The target was a protein annotated as a pathogenicity locus product, from a bacterium of the Terrabacteria group; the sequence used may be a single domain of it.

Target sequence: MKSDLQVIPGIGKNMAQHLINAGYPTVESLKKQDPEEIYLKDCVNMGEKVDRCALYVYRLAVHYANHDGVLPQDKQNWWDWKDN

The site was made mostly of helices, with adjoining loops, and offered a mixture of aromatic, aliphatic and charged side chains. The binder was a nanobody, a single antibody domain with three variable loops, CDR1 to CDR3.

Starting binder: QVKLEESGGGSVQAGGSLRLSCAASGHIDDGYYMGWFRQVPGKEREGVARIAAVDSDTWYADSVRDRFTISQDNAKNTVYLQMNSLKLEDTAIYYCTLGYEPFGRRESDYDVWGQGTQVTVSS

Folding the sequences together gives this model.
């Protein structure tokens, strides 16, 4: 079954598989979720620290899911969601 | 279109240090990773270290952790690999790489490769 996760900017095949394995198989499953919790589950599944940039992608992904695919004008790319 | 230029390889005795450099030129988007793979002749390439341009987050292979340090100068799109406490098994051709995959651990996750620079560690 092909996941709809790859419609999200910054989510390719590898990242989509990480989300599926962490229990988030669809864009719908990301609604109202905590990106920090998603990141932690990804790290647990991998058995190691996942790259922090994945957290930035998960912040974008949750916002995307919560807002019907609409992202802030100044945060259209996943690197715009980095820590300040 | 993007080109990587490596430097700093050479020969050193075990326990010694070397510093590799890699400069990227051409059009590069902000969300890139740079890093190093190495290859012993007759074996598969293996990842050594990687750094994210965005926030300097790093990854190291277990075999080099605590001995190698990767760093970057984003103004020059340049990464450095400081290799300390070198061992005979660190002898290999080191390839600079650039890619955009956040989980880039495999060769296929990197789009651009340097020509390679030889590092030889002797006893």
């Amino acid at each position: 079954m092909k996941s709809d996760l790859q419609v999200i900017p910054g989510i390719g095949k590898n990242m989509a598989q990480h989300l599926i394995n962490a229990g988030y198989p669809t864009v719908e499953s990301l609604k109202k979720q905590d990106p920090e919790e998603i990141y932690l589950k990804d790290c647990v599944n991998m058995g190691e620290k996942v790259d922090r940039c994945a957290l930035y992608v998960y912040r974008l992904a949750v916002h995307y899911a919560n807002h019907d695919g609409v992202l802030p004008q100044d945060k259209q790319n996943w690197w715009d969601w980095k820590d300040n | 279109q993007v080109k990587l230029e490596e430097s700093g390889g050479g020969s050193v005795q075990a326990g010694g240090s070397l510093r590799l450099s890699c400069a990227a030129s051409g059009h590069i988007d902000d969300g890139y990773y740079m890093g190093w793979f190495r290859q012993v002749p007759g074996k598969e390439r293996e990842g050594v270290a990687r750094i994210a341009a965005v926030d300097s987050d790093t990854w190291y292979a277990d075999s080099v952790r605590d001995r190698f340090t990767i760093s970057q100068d984003n103004a020059k799109n340049t990464v450095y690999l400081q290799m300390n406490s070198l061992k005979l098994e660190d002898t290999a051709i080191y390839y600079c790489t650039l890619g955009y995959e956040p989980f880039g651990r495999r060769e296929s996750d990197y789009d651009v490769w340097g020509q390679g620079t030889q590092v030889t560690v002797s006893s």

Residues are numbered sequentially along each chain, not by an antibody scheme. All structures and outcomes came from computational prediction, and none was measured in an assay. Each trial made one substitution in the parent, meaning the best design up to that point.

## Trial 1: position 54 in CDR2

Binding computed for V54Q was weaker than for the starting parent. The substitution replaced a small, branched hydrophobic side chain with a longer polar one. Neither design could be placed reliably on the target, so no contact could account for the loss.

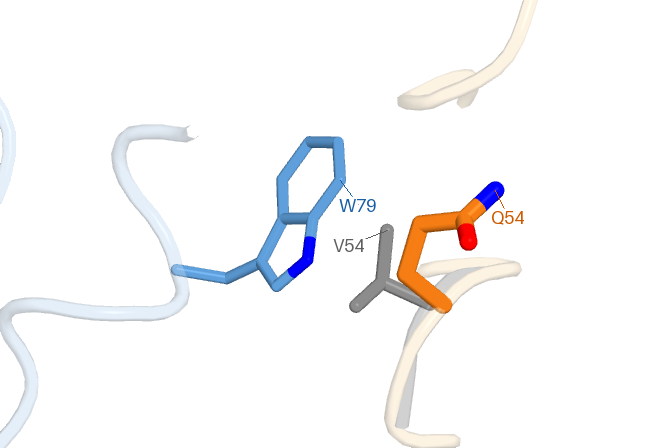
V54Q near target Trp79, with the old binder laid onto the new pose; in the close-ups the old side chain is gray, the new one orange and target residues blue. Here and below, any dashes link polar atoms that lie close in one sampled model; the description keeps to bonds found in a majority of the models.

## Trial 2: position 105 in CDR3

For R105Y, the predicted change in binding was negligible. An aromatic ring replaced a positive charge, but the binding pose stayed uncertain, so the trial said little about what this position needed. The parent was kept.

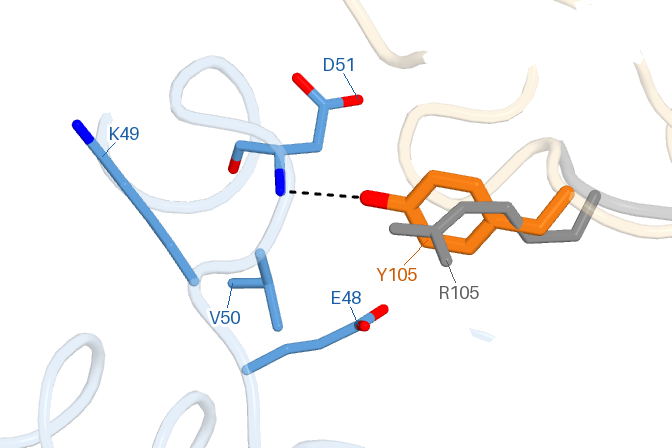
R105Y with target Glu48, Lys49, Val50 and Asp51.

## Trial 3: position 103 in CDR3

The F103W variant was judged a roughly equivalent binder in the prediction. Whereas the parent had no dependable pose, Trp103 was modelled against target His18, Met46, Glu48 and Val50. The larger ring found a surface to lie on without any clear advantage, and it was not retained.

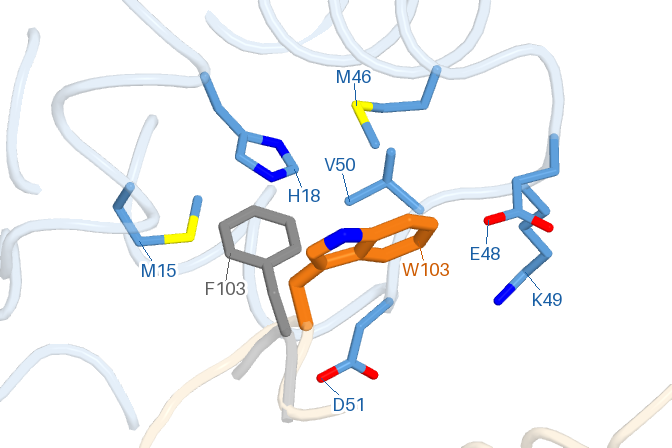
F103W with target residues including His18, Met46, Glu48 and Val50.

## Trial 4: position 33 in CDR1

Carrying Y33F, the binder was predicted to attach more firmly. The tyrosine design had lacked a settled pose, but Phe33 rested against target Cys53 and Trp78. The two side chains differ only by a hydroxyl, which is costly to bury without a hydrogen-bond partner, so this nonpolar patch probably suited the bare ring better. The variant became the parent.

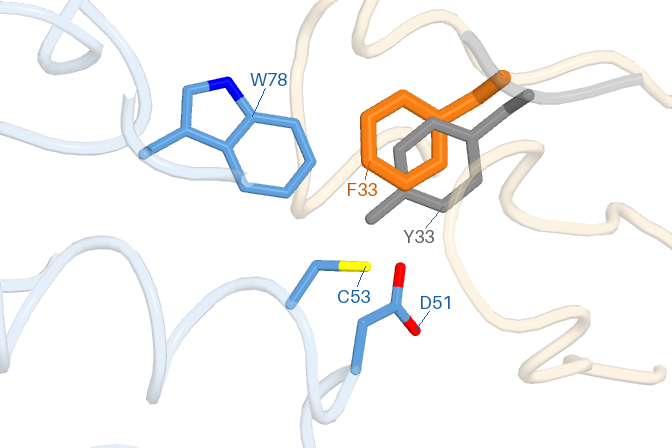
Y33F with target Asp51, Cys53 and Trp78.

## Trial 5: position 29 in CDR1

Once D29M was introduced, the modelled binding was neither tighter nor weaker to any clear degree. Neither aspartate nor methionine made a lasting contact with the target, which may explain why exchanging a charge for a hydrophobic chain mattered so little.

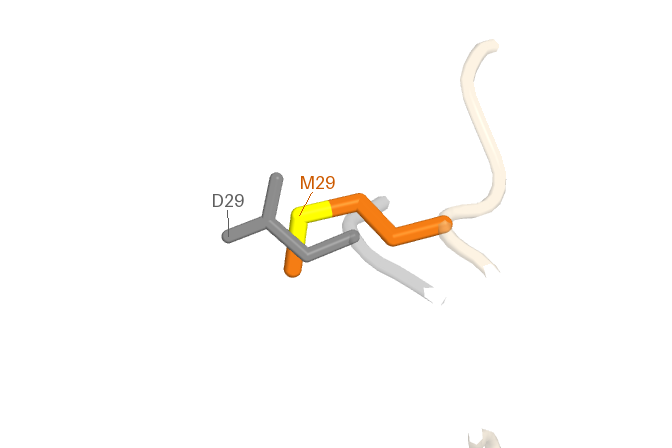
D29M, with no target residue close enough to be drawn.

## Trial 6: position 103 in CDR3

Binding computed for F103Y was essentially unaltered. In the parent, Phe103 lay against target Met15, His18, Val50 and Ala54. Tyr103 kept that packing and added hydrogen bonds to target Asp42 and Tyr58. A new hydrogen bond need not be a net gain, since both partners must first give up bonds to water. Phenylalanine stayed.

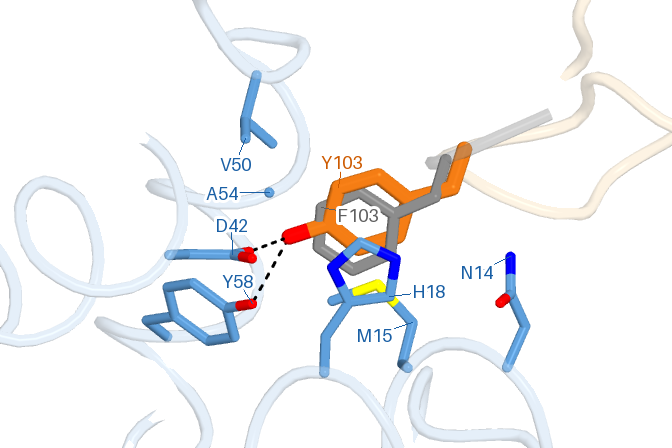
F103Y with target residues including Met15, His18, Asp42, Val50, Ala54 and Tyr58.

## Trial 7: position 102 in CDR3

For P102G, the predicted change was a large decrease in binding. Pro102 had packed against target Met15, and with glycine the binder no longer had a reliable pose. Proline restricts the backbone while glycine frees it, so the substitution probably cost both a nonpolar contact and some of the shape of CDR3.

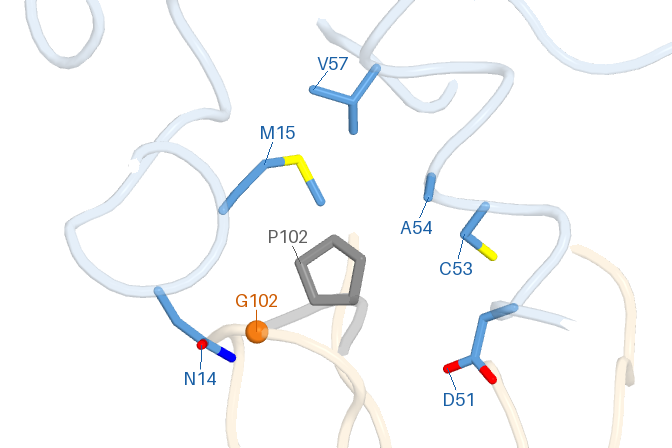
P102G, with the variant laid onto the parent's pose, near target residues including Met15, Cys53 and Ala54.

## Trial 8: position 106 in CDR3

The predicted verdict on R106K was a binder about equal to the parent. Arg106 had only grazed target Asn14, and Lys106 had no consistent partner. The charge was conserved and the lost contact was marginal, so little appeared to be at stake. Arginine was kept.

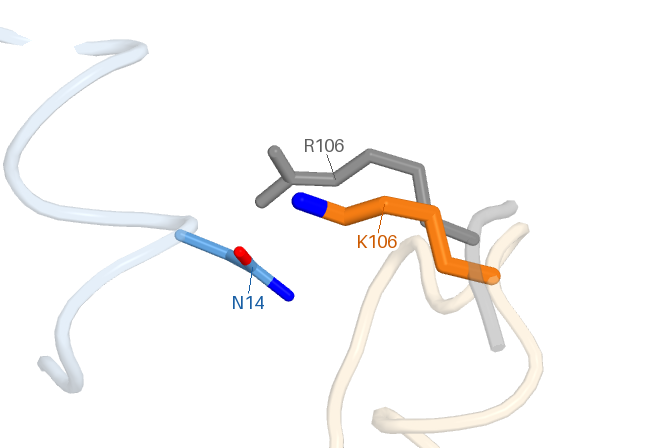
R106K with target Asn14.

## Trial 9: position 111 in CDR3

Carrying D111P, the binder was expected to hold the target more firmly. Neither side chain made steady contact with it, but new packing appeared elsewhere: binder Asp29 against target Trp79, and binder Val54 against target Tyr56. The effect therefore seemed indirect. Proline may have stiffened the base of CDR3, or removing the charge may have helped; the contacts could not say which. The parent now carried Y33F+D111P.

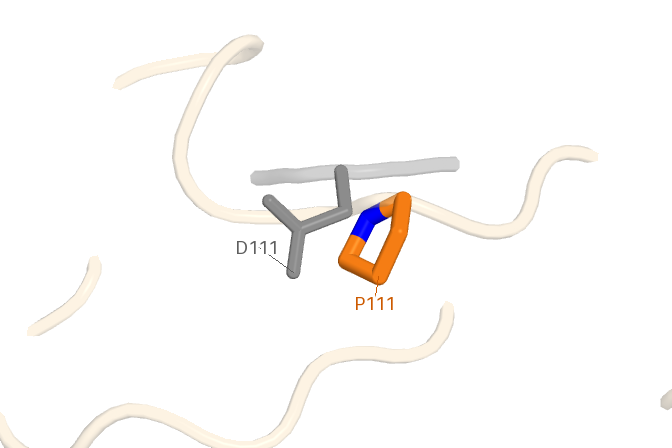
D111P, with no target residue near enough to be shown.

## Trial 10: position 33 in CDR1

Once F33L was introduced, the design became a weaker binder in the prediction. Phe33 had packed against target Cys53 and Trp78, whereas Leu33 merely brushed target Asp51. Binder Pro102 gained packing with target Val57, but the backbone of binder Phe103 lost its hydrogen bond to target Asp51. Taken with the tyrosine result, this suggested that the patch needed a flat, nonpolar ring and that hydrophobicity alone was insufficient.

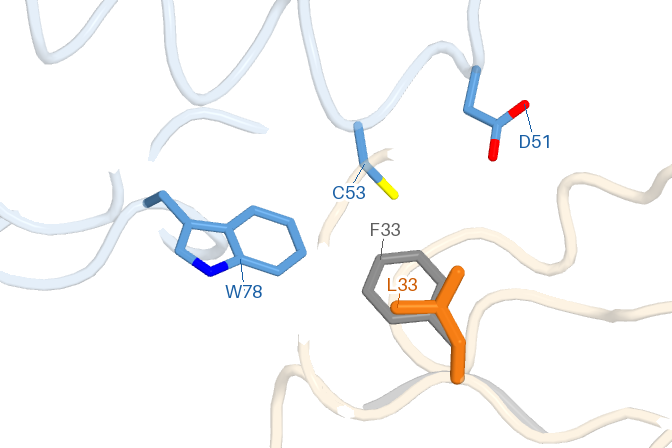
F33L with target Asp51, Cys53 and Trp78.

## Trial 11: position 105 in CDR3

Binding computed for R105T was weaker. In this parent, Arg105 formed a salt bridge with target Glu48. The short, neutral threonine held no contact, and binder Val54 also lost its packing against target Tyr56. Arginine's reach and charge probably both mattered beside this acidic stretch.

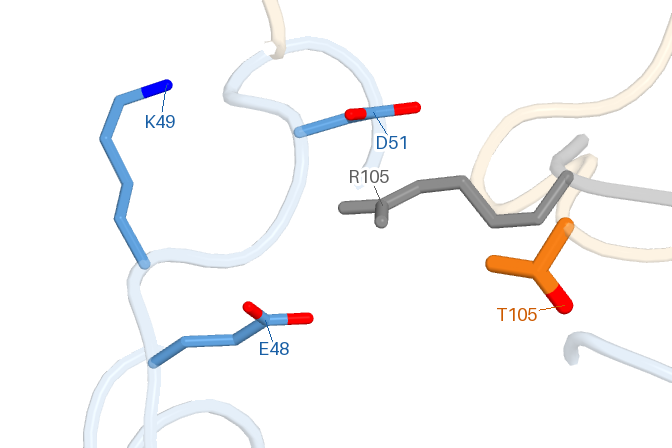
R105T with target Glu48, Lys49 and Asp51.

## Trial 12: position 105 in CDR3

For R105Y in the current parent, the predicted change was a decrease in binding. Tyr105 made a hydrogen bond to target Asp51, which apparently did not repay the lost salt bridge with target Glu48. The same substitution had been neutral in trial 2, perhaps because that parent had no settled interface in which arginine could contribute. The effect of a substitution thus depended on its background.

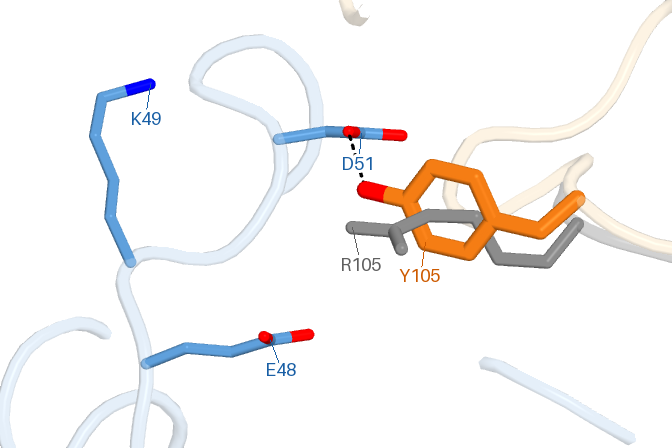
R105Y in the later parent, with target Glu48, Lys49 and Asp51.

## Trial 13: position 103 in CDR3

The F103Q variant was predicted to be a greatly improved binder. In this parent, Phe103 had packed against target His18, Met46 and Val50, with its backbone hydrogen-bonded to target Asp51. Gln103 kept that bond and the contacts with His18 and Val50, gave up Met46, and gained packing against target Met15 and Asp51. It also added a hydrogen bond to the backbone of Asp51, while binder Glu101 came to rest against target Asn14.

Tryptophan and tyrosine had brought no gain here in earlier parents, even with tyrosine's extra hydrogen bonds. The likely advantage of glutamine was a slender chain that could still pack while placing its amide against the target's main chain. The parent became Y33F+F103Q+D111P.

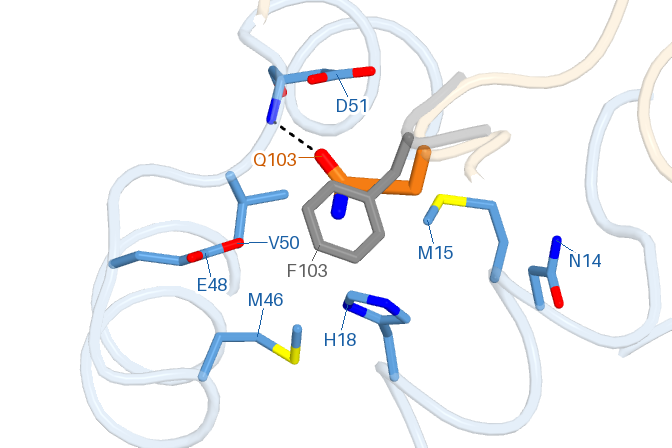
F103Q with target residues including Met15, His18, Met46, Val50 and Asp51.

## Trial 14: position 54 in CDR2

Carrying V54Y, the binder was predicted to attach far less firmly. Val54 had packed against target Lys82, and with tyrosine the model lost any dependable pose. The bulky, polar-tipped ring may not have fitted the available space, although without a pose this remained an inference.

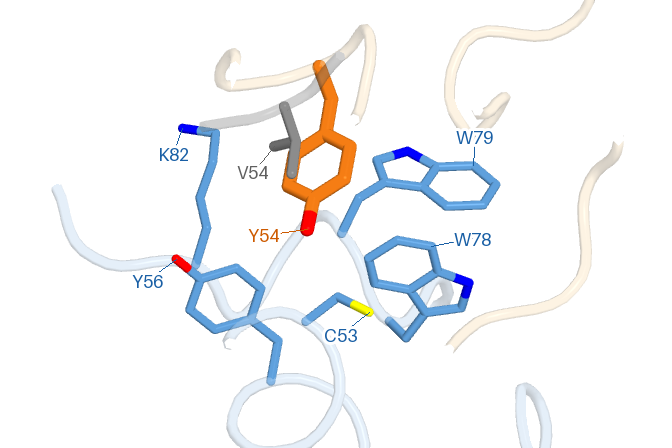
V54Y with target residues including Tyr56, Trp79 and Lys82.

## Trial 15: position 54 in CDR2

Once V54I was introduced, predicted binding stayed about the same. Ile54 preserved the packing against target Lys82 and also reached target Trp79. Since glutamine and tyrosine had both fared worse, the position appeared to prefer a compact, branched aliphatic side chain. Valine was retained.

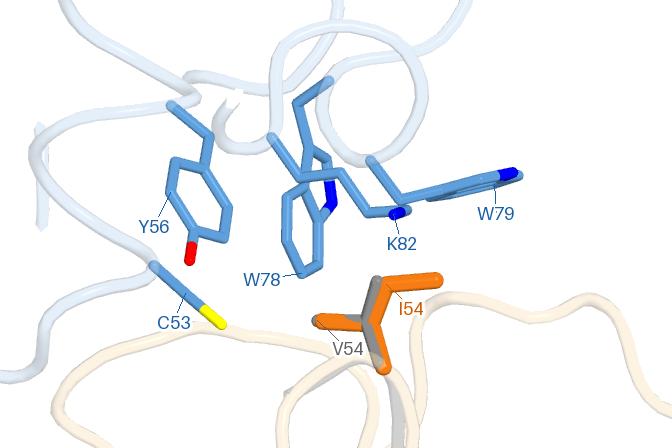
V54I with target residues including Tyr56, Trp79 and Lys82.

## Trial 16: position 50 in CDR2

Binding computed for R50D was much weaker. Binder Arg50 had formed a salt bridge with target Asp51, and the substitution put a negative charge close to that same carboxylate. Turning an attraction into a repulsion was the likely cause.

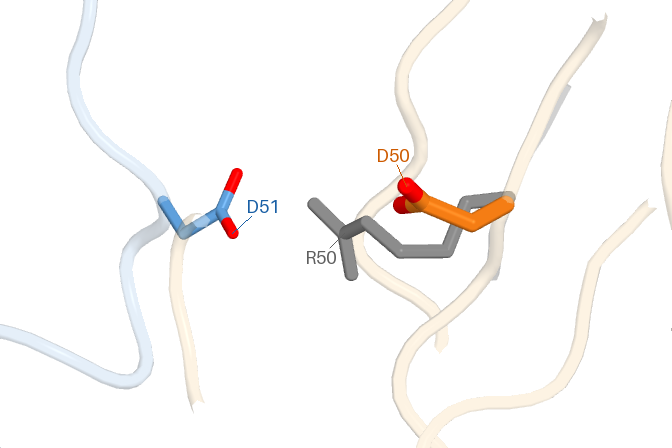
R50D with target Asp51.

## Trial 17: position 31 in CDR1

For G31A, the predicted change was a steep decrease in binding. Gly31 had lightly touched target Trp78 and Trp79, and Ala31 touched only Trp78. So small a change in contacts did not explain the size of the loss. The added methyl may have crowded the approach to the tryptophans, or the loop may have needed a backbone conformation that glycine adopts more easily.

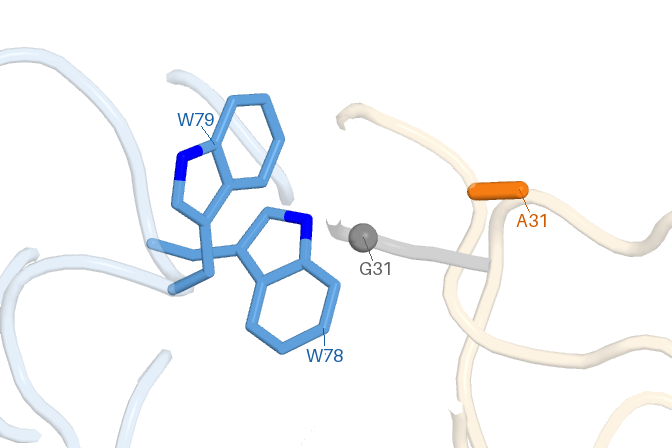
G31A with target Trp78 and Trp79.

## Trial 18: position 106 in CDR3

The predicted verdict on R106N was a more or less equivalent binder. Neither residue engaged the target steadily, although binder Pro102 gained packing against target Met15. With lysine and asparagine both tolerated, the position seemed peripheral, and the parent was kept.

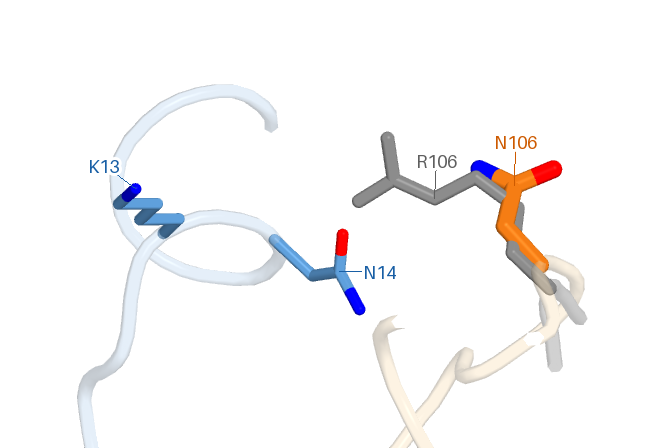
R106N with target Lys13 and Asn14.

## The final design and the target's preferences

The best design carried Y33F+F103Q+D111P. It was predicted to bind far better than the starting nanobody, and its interface was modelled with moderate confidence.

Final binder: QVKLEESGGGSVQAGGSLRLSCAASGHIDDGYFMGWFRQVPGKEREGVARIAAVDSDTWYADSVRDRFTISQDNAKNTVYLQMNSLKLEDTAIYYCTLGYEPQGRRESDYPVWGQGTQVTVSS

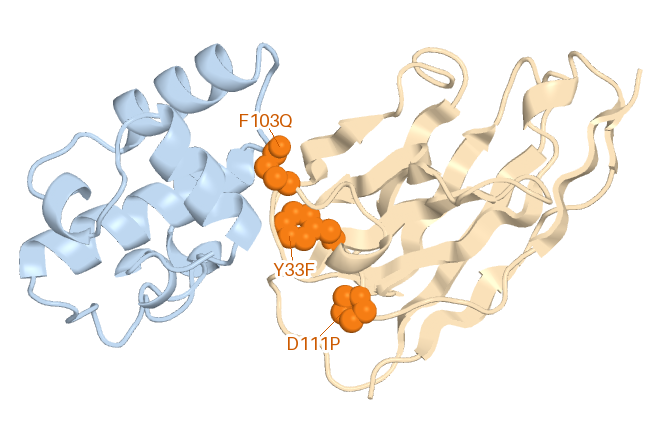
The whole final complex, with the target pale blue, the binder pale orange and the side chains that differ from the start as orange spheres.

The predictions favored an interface built around two features of the target. The first was the nonpolar patch of Cys53 and Trp78, covered in the final model by binder Phe33 and Pro102. The second was Asp51, which formed hydrogen bonds with binder Gln103 and salt bridges with binder Arg50 and Arg105, the latter having paired with target Glu48 in an earlier parent. Around these, binder Asp29 and Asp30 lay against target Trp79, binder Asp55 hydrogen-bonded to target Tyr56, binder Asp57 paired with target Lys49, and binder Glu101 and Asp109 met target Asn14; most of these were never varied.

On the binder, the predictions favored a nonpolar aromatic ring at 33, glutamine at 103, arginines at 50 and 105, and valine or isoleucine at 54. They also favored glycine at 31 and prolines at 102 and 111, possibly for loop shape, while positions 29 and 106 tolerated the changes tried. They argued against tyrosine or leucine at 33, a long polar or bulky residue at 54, even a methyl at 31, glycine at 102, a neutral residue at 105, and a negative charge at 50 facing target Asp51.